Nanobody design against a Tegunavirus Acb2/Tad1 hairpin domain-containing protein

A tryptophan projecting from a helix marks this site on the target, the Acb2/Tad1 hairpin domain-containing protein from Tegunavirus. The binder is a 124-residue nanobody. All structures and changes in binding here come from computation, not measurement.

Target sequence: MIEDIKGYKPHTDQKIETVNRIKSLEVELDKLFTEIETELVNEWSIIHAMDESPEADAAFDDNSERYRQVATAKERLKEASMWACRAVFRPTESY

Starting nanobody: QVQLVESGGGLVQAGGSLTLSCVASGRTSSIDIMGWFRQAPGKEREFVAAIARKSPVTNYADSVKGRFTISRDDAKNTVYLQMNSLKPEETAVYYCAARVALSSRLPGEPSNYWGQGTQVTVSS

Computed backbone of the complex, before any changes:
Amino acid sequence: MIEDIKGYKPHTDQKIETVNRIKSLEVELDKLFTEIETELVNEWSIIHAMDESPEADAAFDDNSERYRQVATAKERLKEASMWACRAVFRPTESY
Amino acid sequence: QVQLVESGGGLVQAGGSLTLSCVASGRTSSIDIMGWFRQAPGKEREFVAAIARKSPVTNYADSVKGRFTISRDDAKNTVYLQMNSLKPEETAVYYCAARVALSSRLPGEPSNYWGQGTQVTVSS
């Protein structure tokens, strides 16, 4: 039955499905990271309205660092997906 | 130092539209979030909208969702607030605000900046 697929390689189907799954999970996790980023932007709006004080300064610093951290997480997620997909399709294999 | 200059305020009839602009100058590459606040007479300053500088993330006050849109033009260092379906209670001074990222902040530099404000008046 599967052998009737002309010119088709069954392991190539499995590799394509794996890559599609990796990309789907990347999208879902990026959505969660974006929710975290949105919360930090909302927190900024609250802090930025506060009067100047040592407490406000500490809150700004904390928010800025956490914002940098989630931005890094989003970037690393894209890199992880790229490398995992490359590992599935080695340079010597057709895609 | 960062400087923020608002423009585009004015008188508009209820149900009308207005676009505010905020031009940033100085150390603009250090800014990681910009936004809009407003203050009506006798009221506290309130949040309107925010936009991240390095991503499409935005946030809006519940009272303006669906009617206001924040956007940016990075080449012009400008943030816009498109205000549609304006209501008389949205009469206020609108202020641009920006945060300088902690990782980019110079010694003694403030983390937050405000513009001078632009008046928006919505007539009934």
């Amino acid at each position: 039955m599967i052998e009737d697929i002309k010119g088709y390689k069954p392991h190539t189907d499995q590799k394509i499905e794996t890559v599609n799954r990796i990309k789907s999970l990347e999208v879902e996790l990026d959505k969660l990271f974006t929710e975290i980023e949105t919360e930090l932007v909302n927190e900024w709006s609250i802090i930025h309205a506060m009067d100047e004080s040592p407490e406000a300064d500490a809150a700004f610093d904390d928010n800025s660092e956490r914002y940098r951290q989630v931005a890094t997480a989003k970037e690393r997620l894209k890199e992880a997906s790229m490398w995992a997909c490359r590992a599935v399709f080695r340079p010597t294999e057709s895609y | 130092q960062v400087q923020l200059v608002e423009s585009g305020g004015g008188l508009v009839q209820a149900g009308g539209s207005l676009t505010l602009s905020c031009v940033a100058s100085g150390r603009t590459s250090s800014i990681d979030i910009m936004g809009w606040f407003r203050q009506a007479p006798g009221k506290e300053r309130e949040f309107v909208a925010a936009i991240a500088r390095k991503s499409p993330v935005t946030n809006y006050a519940d009272s303006v969702k669906g009617r206001f849109t924040i956007s940016r033009d990075d080449a012009k260092n400008t943030v816009y607030l498109q205000m549609n379906s304006l209501k008389p209670e949205e009469t206020a001074v609108y202020y641009c605000a920006a945060r300088v990222a902690l990782s980019s902040r110079l010694p003694g530099e403030p983390s937050n900046y405000w513009g001078q404000g632009t008046q928006v008046t919505v007539s009934s």

Numbering runs sequentially along each chain, not by an antibody scheme. Initially, binder residues I33, F37, A50, A97 and R99 surround the tryptophan, target W44. The binder's CDR2 loop meets target E37 through N42, while CDR3 reaches F60 through S64. Each round modifies the current lead, and only improvements carry forward.

Round 1. S to R at position 103 replaces a CDR3 serine with no stable target contact. Predicted binding improves over the starting design, and R103 stays. The arginine lies against target R68. The added packing may outweigh the repulsion between their positive charges.

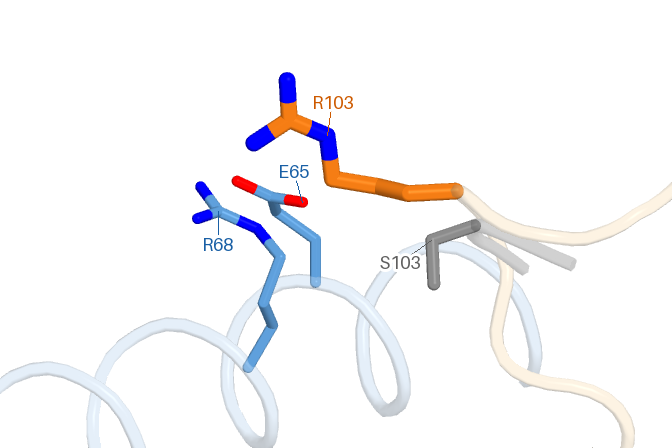
S to R at position 103, with the old side chain gray, the new one orange, and target E65 and R68 blue. In every panel, a dashed line is a polar contact in that particular model; the text follows the consensus of the predictions, so the two can differ.

Round 2. A to Y at position 101 enlarges a CDR3 residue that grazes target S64. If you make this substitution, predicted binding goes down. The tyrosine rests against target S64 and R68, while binder R103 loses contact with R68, suggesting that the ring displaces a more useful neighbor.

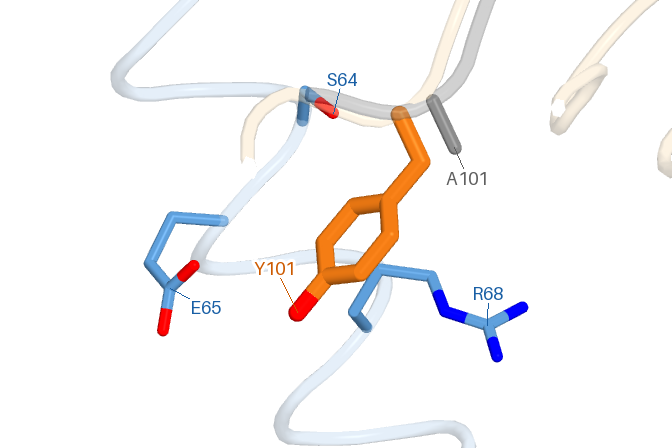
A to Y at position 101, with target S64, E65 and R68.

Round 3. This round combines S to G at position 55, V to L at 57, A to T at 101 and S to D at 111. Binder S55 hydrogen-bonds to target E37, V57 contacts E37, T38 and V41, and A101 and S111 brush S64 and F60, respectively. According to the structural model, the combination greatly decreases binding. The variant cannot be placed reliably, so the cause is unresolved.

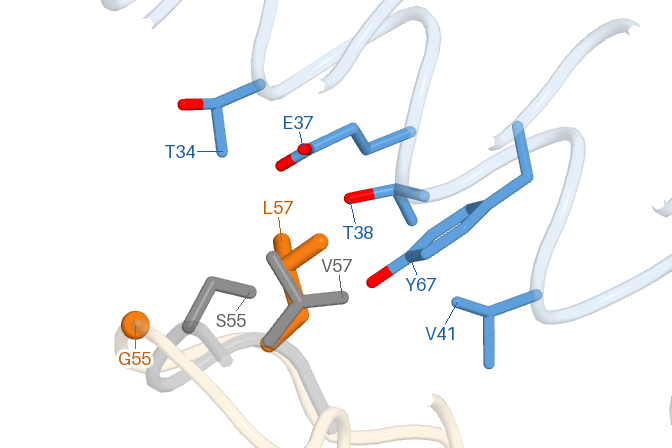
V to L at position 57 and S to G at 55, with target T34, E37, T38, V41 and Y67.

Round 4. The substitutions are I to H at position 33, G to V at 35, A to R at 50 and L to V at 102. The first three positions touch target W44, G35 only lightly, while L102 meets target D61 and S64. Predicted binding deteriorates sharply versus the current lead. No dependable bound arrangement emerges, though crowding around W44 is a plausible cause.

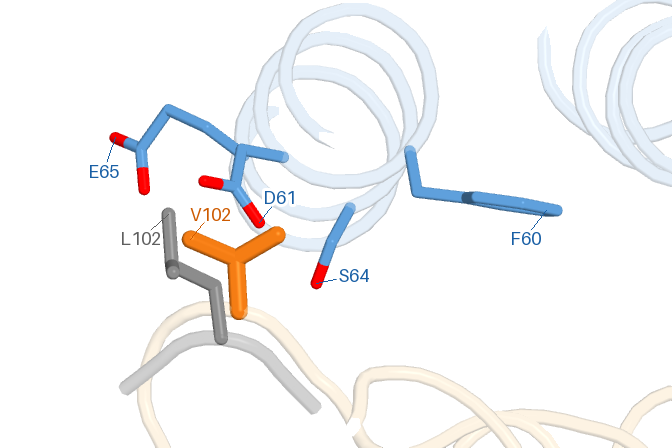
L to V at position 102, overlaid on the earlier design's pose, with target F60, D61, S64 and E65.

Round 5. R to P at position 103 replaces the arginine lying against target R68. If you make this change, expected binding goes down. Proline only skims R68, and binder N112 loses its hydrogen bonds to target W44 and H48. Despite extra packing by binder F37 and R99, a stiffer backbone may make CDR3 fit less well.

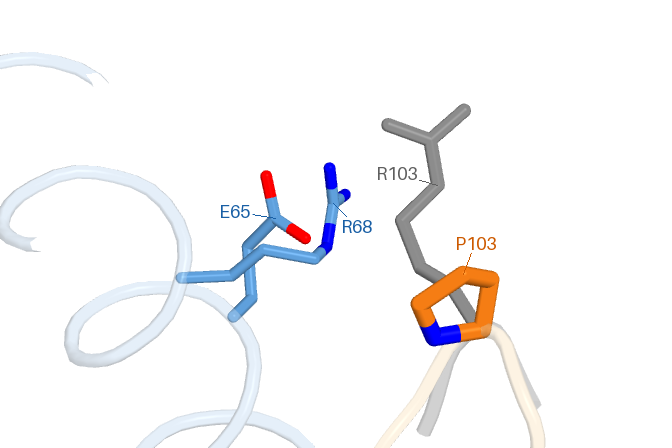
R to P at position 103, with target E65 and R68.

Round 6. I to L at position 33 accompanies G to L at 35, V to R at 57 and N to R at 59. The original CDR1 pair borders target W44, V57 lies along target E37, T38 and V41, and N59 hydrogen-bonds to target N42. In the model, the set strongly decreases binding. Its placement is too uncertain to show which substitution matters.

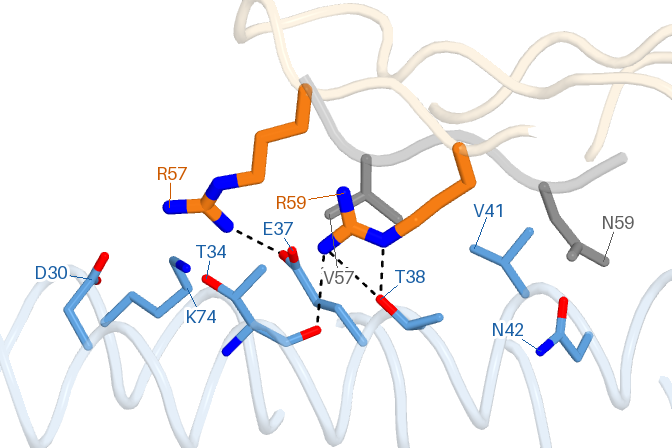
V to R at position 57 and N to R at 59, with target residues including E37, T38, V41 and N42.

Round 7. A to Q at position 52 lengthens a CDR2 side chain in faint contact with target E37 and Y67. Computed binding falls far below that of the current lead. There is no trustworthy complex to inspect, but glutamine may need more room than this position offers.

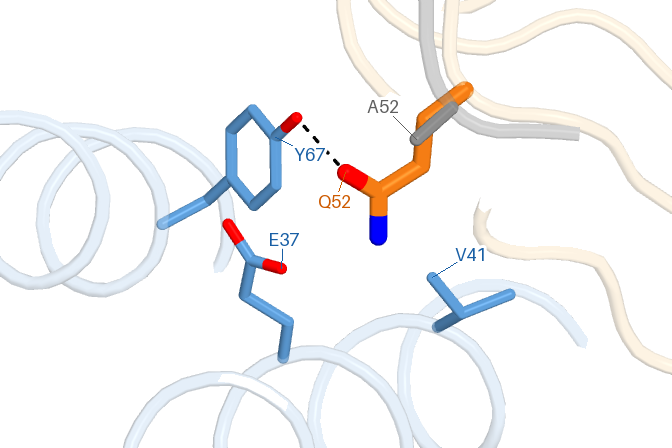
A to Q at position 52, with target E37, V41 and Y67.

Round 8. This round makes D to I at position 32, R to K at 99, A to N at 101 and S to Y at 111. Binder D32 touches target Y67, R99 engages W44, N63 and S64, and the other two make glancing contacts. If you make all four, predicted binding drops steeply. The model finds no convincing placement, leaving the loss unexplained.

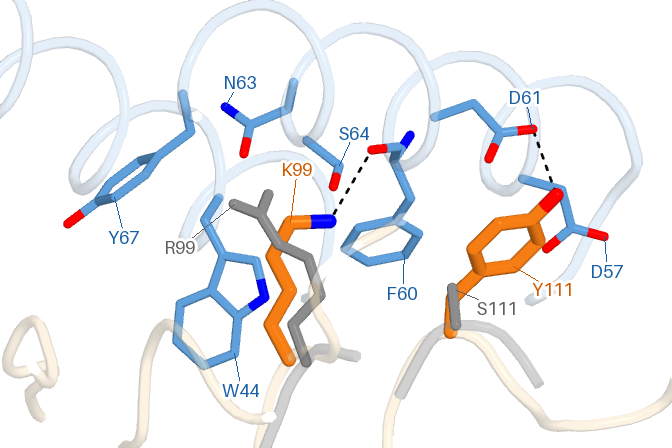
R to K at position 99 and S to Y at 111, with target residues including W44, F60, N63 and S64.

Round 9. R to Y at position 99 replaces the CDR3 arginine that rests against target W44 and S64 and hydrogen-bonds to N63. According to the model, this greatly decreases binding. Tyrosine still reaches W44 and S64, adds F60 and hydrogen-bonds to D61, but loses N63. The new contacts apparently cannot replace that bond or the positive charge near an acidic surface.

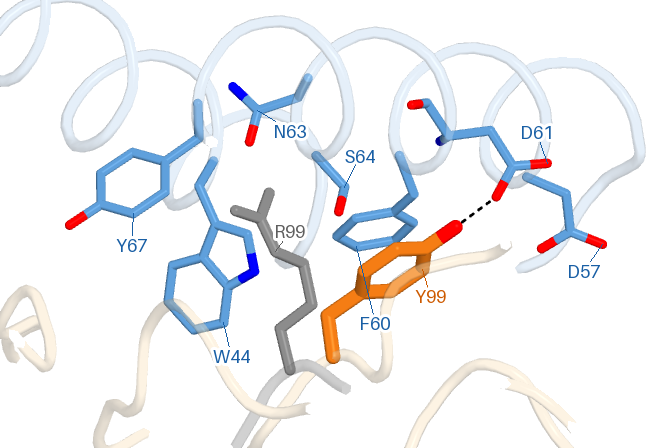
R to Y at position 99, with target residues including W44, F60, D61, N63 and S64.

Round 10. S to R at position 111 changes a CDR3 serine that just reaches target F60. Predicted binding improves over the current lead, and R111 carries forward. The arginine lies along target D57 and F60 and forms salt bridges with D57 and D61. Its length and charge probably suit this patch, where carboxylates flank an aromatic ring.

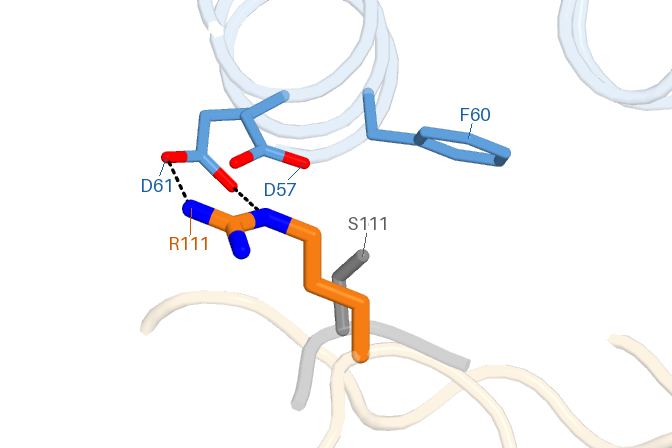
S to R at position 111, with target D57, F60 and D61.

Round 11. R to M at position 53 removes a CDR2 charge that has no lasting target contact. If you make this substitution, predicted binding roughly stays put, so the lead keeps R53. Methionine also finds no partner, which likely explains the indifference.

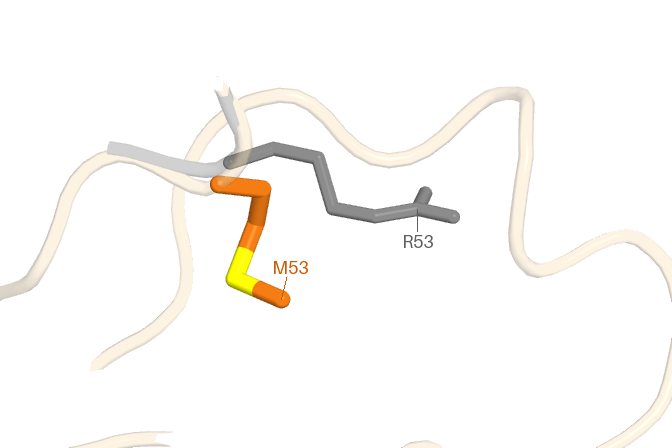
R to M at position 53, with no target residue near enough to draw.

Round 12. R to M at position 53 returns with N to L at 59, S to R at 104 and L to P at 106. Of the old residues, only N59 consistently meets the target, hydrogen-bonding to N42. According to the model, the combination increases binding, and all four substitutions join the lead. L59 nestles against target V41 and N42, taking over V41 from binder V57, while the other three remain out of contact. Hydrophobic packing by leucine may help, but its contribution is not isolated.

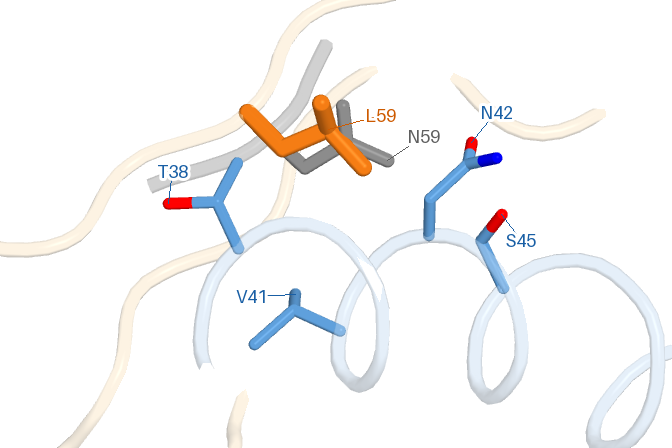
N to L at position 59, with target T38, V41, N42 and S45.

Round 13. The substitutions are D to N at position 32, I to Q at 33, A to V at 98 and L to W at 102. Together, binder D32 and I33 cover target V41, W44 and Y67, while A98 grazes H48 and L102 contacts D61 and bonds to S64 through its backbone. Predicted binding deteriorates severely. N32 and Q33 keep the same partners, but W102 only brushes S64, and V98 skims W44 as binder A97 leaves it. The lost backbone bond and a polar glutamine among hydrophobic residues could both contribute.

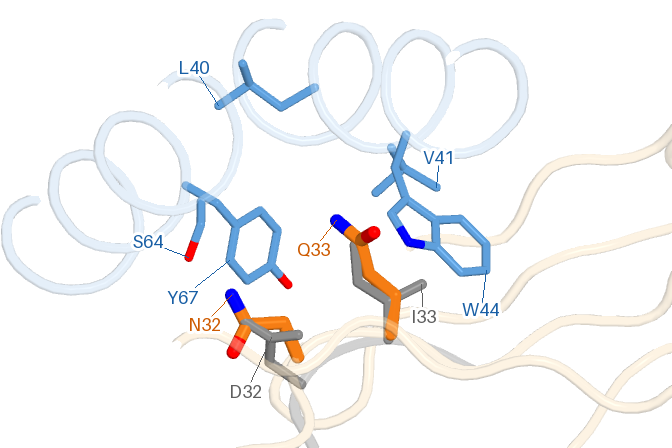
I to Q at position 33 and D to N at 32, with target L40, V41, W44, S64 and Y67.

Round 14. V to D at position 57 replaces the CDR2 valine resting on target E37 and T38. If you make this change, computed binding goes far down. Aspartate gains a salt bridge to target K74 but loses T38 and sits beside the negative E37. Repulsion and lost packing probably outweigh the bridge.

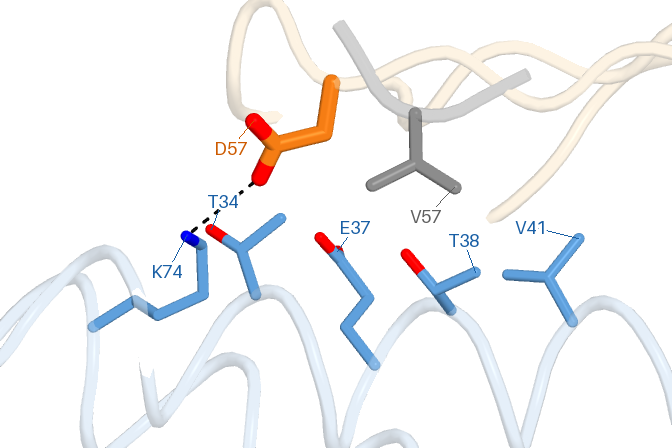
V to D at position 57, with target T34, E37, T38, V41 and K74.

Round 15. A to M at position 50 extends a CDR2 side chain that touches target W44. In the structural model, this decreases binding by a wide margin. Methionine reaches both V41 and W44, but binder A97 loses target W44 and H48, and binder F37 loses S45. The added bulk seems to wedge the surfaces apart.

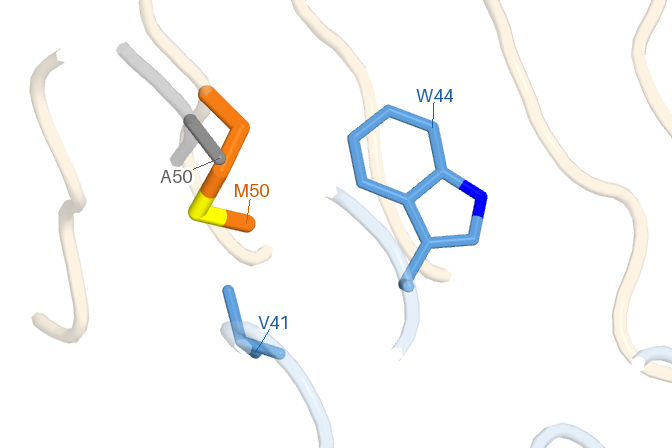
A to M at position 50, with target V41 and W44.

Round 16. V to R at position 100 changes a CDR3 valine in marginal contact with target F60. Predicted binding holds about steady versus the current lead, which retains V100. Arginine merely grazes target S64, suggesting that neither side chain contributes much.

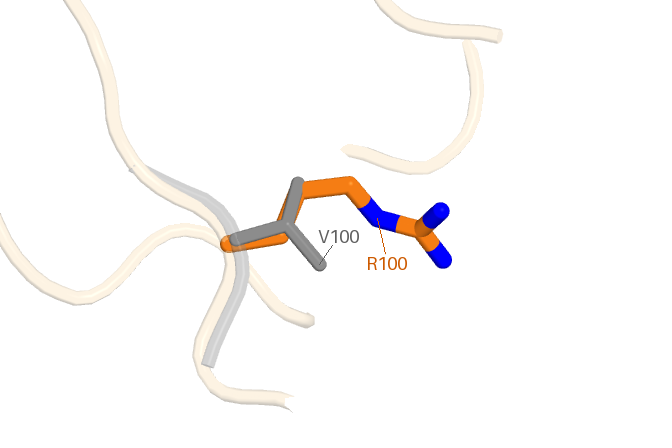
V to R at position 100, with no target residue near enough to draw.

The best design comes from round 12 and carries M53, L59, R103, R104, P106 and R111. Its interface is confidently modelled, and its predicted binding is far better than the starting nanobody's.

Final nanobody: QVQLVESGGGLVQAGGSLTLSCVASGRTSSIDIMGWFRQAPGKEREFVAAIAMKSPVTLYADSVKGRFTISRDDAKNTVYLQMNSLKPEETAVYYCAARVALRRRPPGEPRNYWGQGTQVTVSS

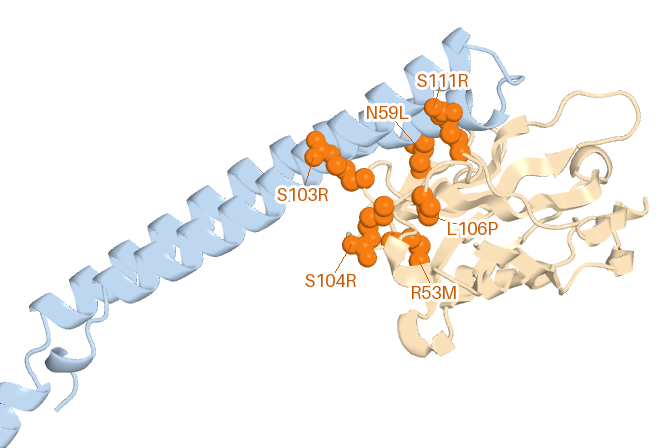
The final complex, with the target pale blue, the binder pale orange and side chains that differ from the start as orange spheres.

The predictions favor a snug hydrophobic enclosure for target W44, built from binder I33 and F37 and the small A50 and A97. Beside it, they favor nonpolar V57 and L59 along the helix, with S55 hydrogen-bonding to target E37. Binder N112, Y113 and W114 hold target H48, though these positions are untested.

In CDR3, the predictions favor arginines with specific target partners. R99 spans W44 and N63, R111 pairs with D57 and D61, and the unchanged R105 also meets D61. In the final model, R103 bridges to E65, and L102 keeps its backbone bond to S64. The changes to avoid are bulk at binder positions 50, 52 and 101, negative charge at 57, tyrosine at 99 and proline at 103. A new contact tends not to help predicted binding when it displaces those already around it.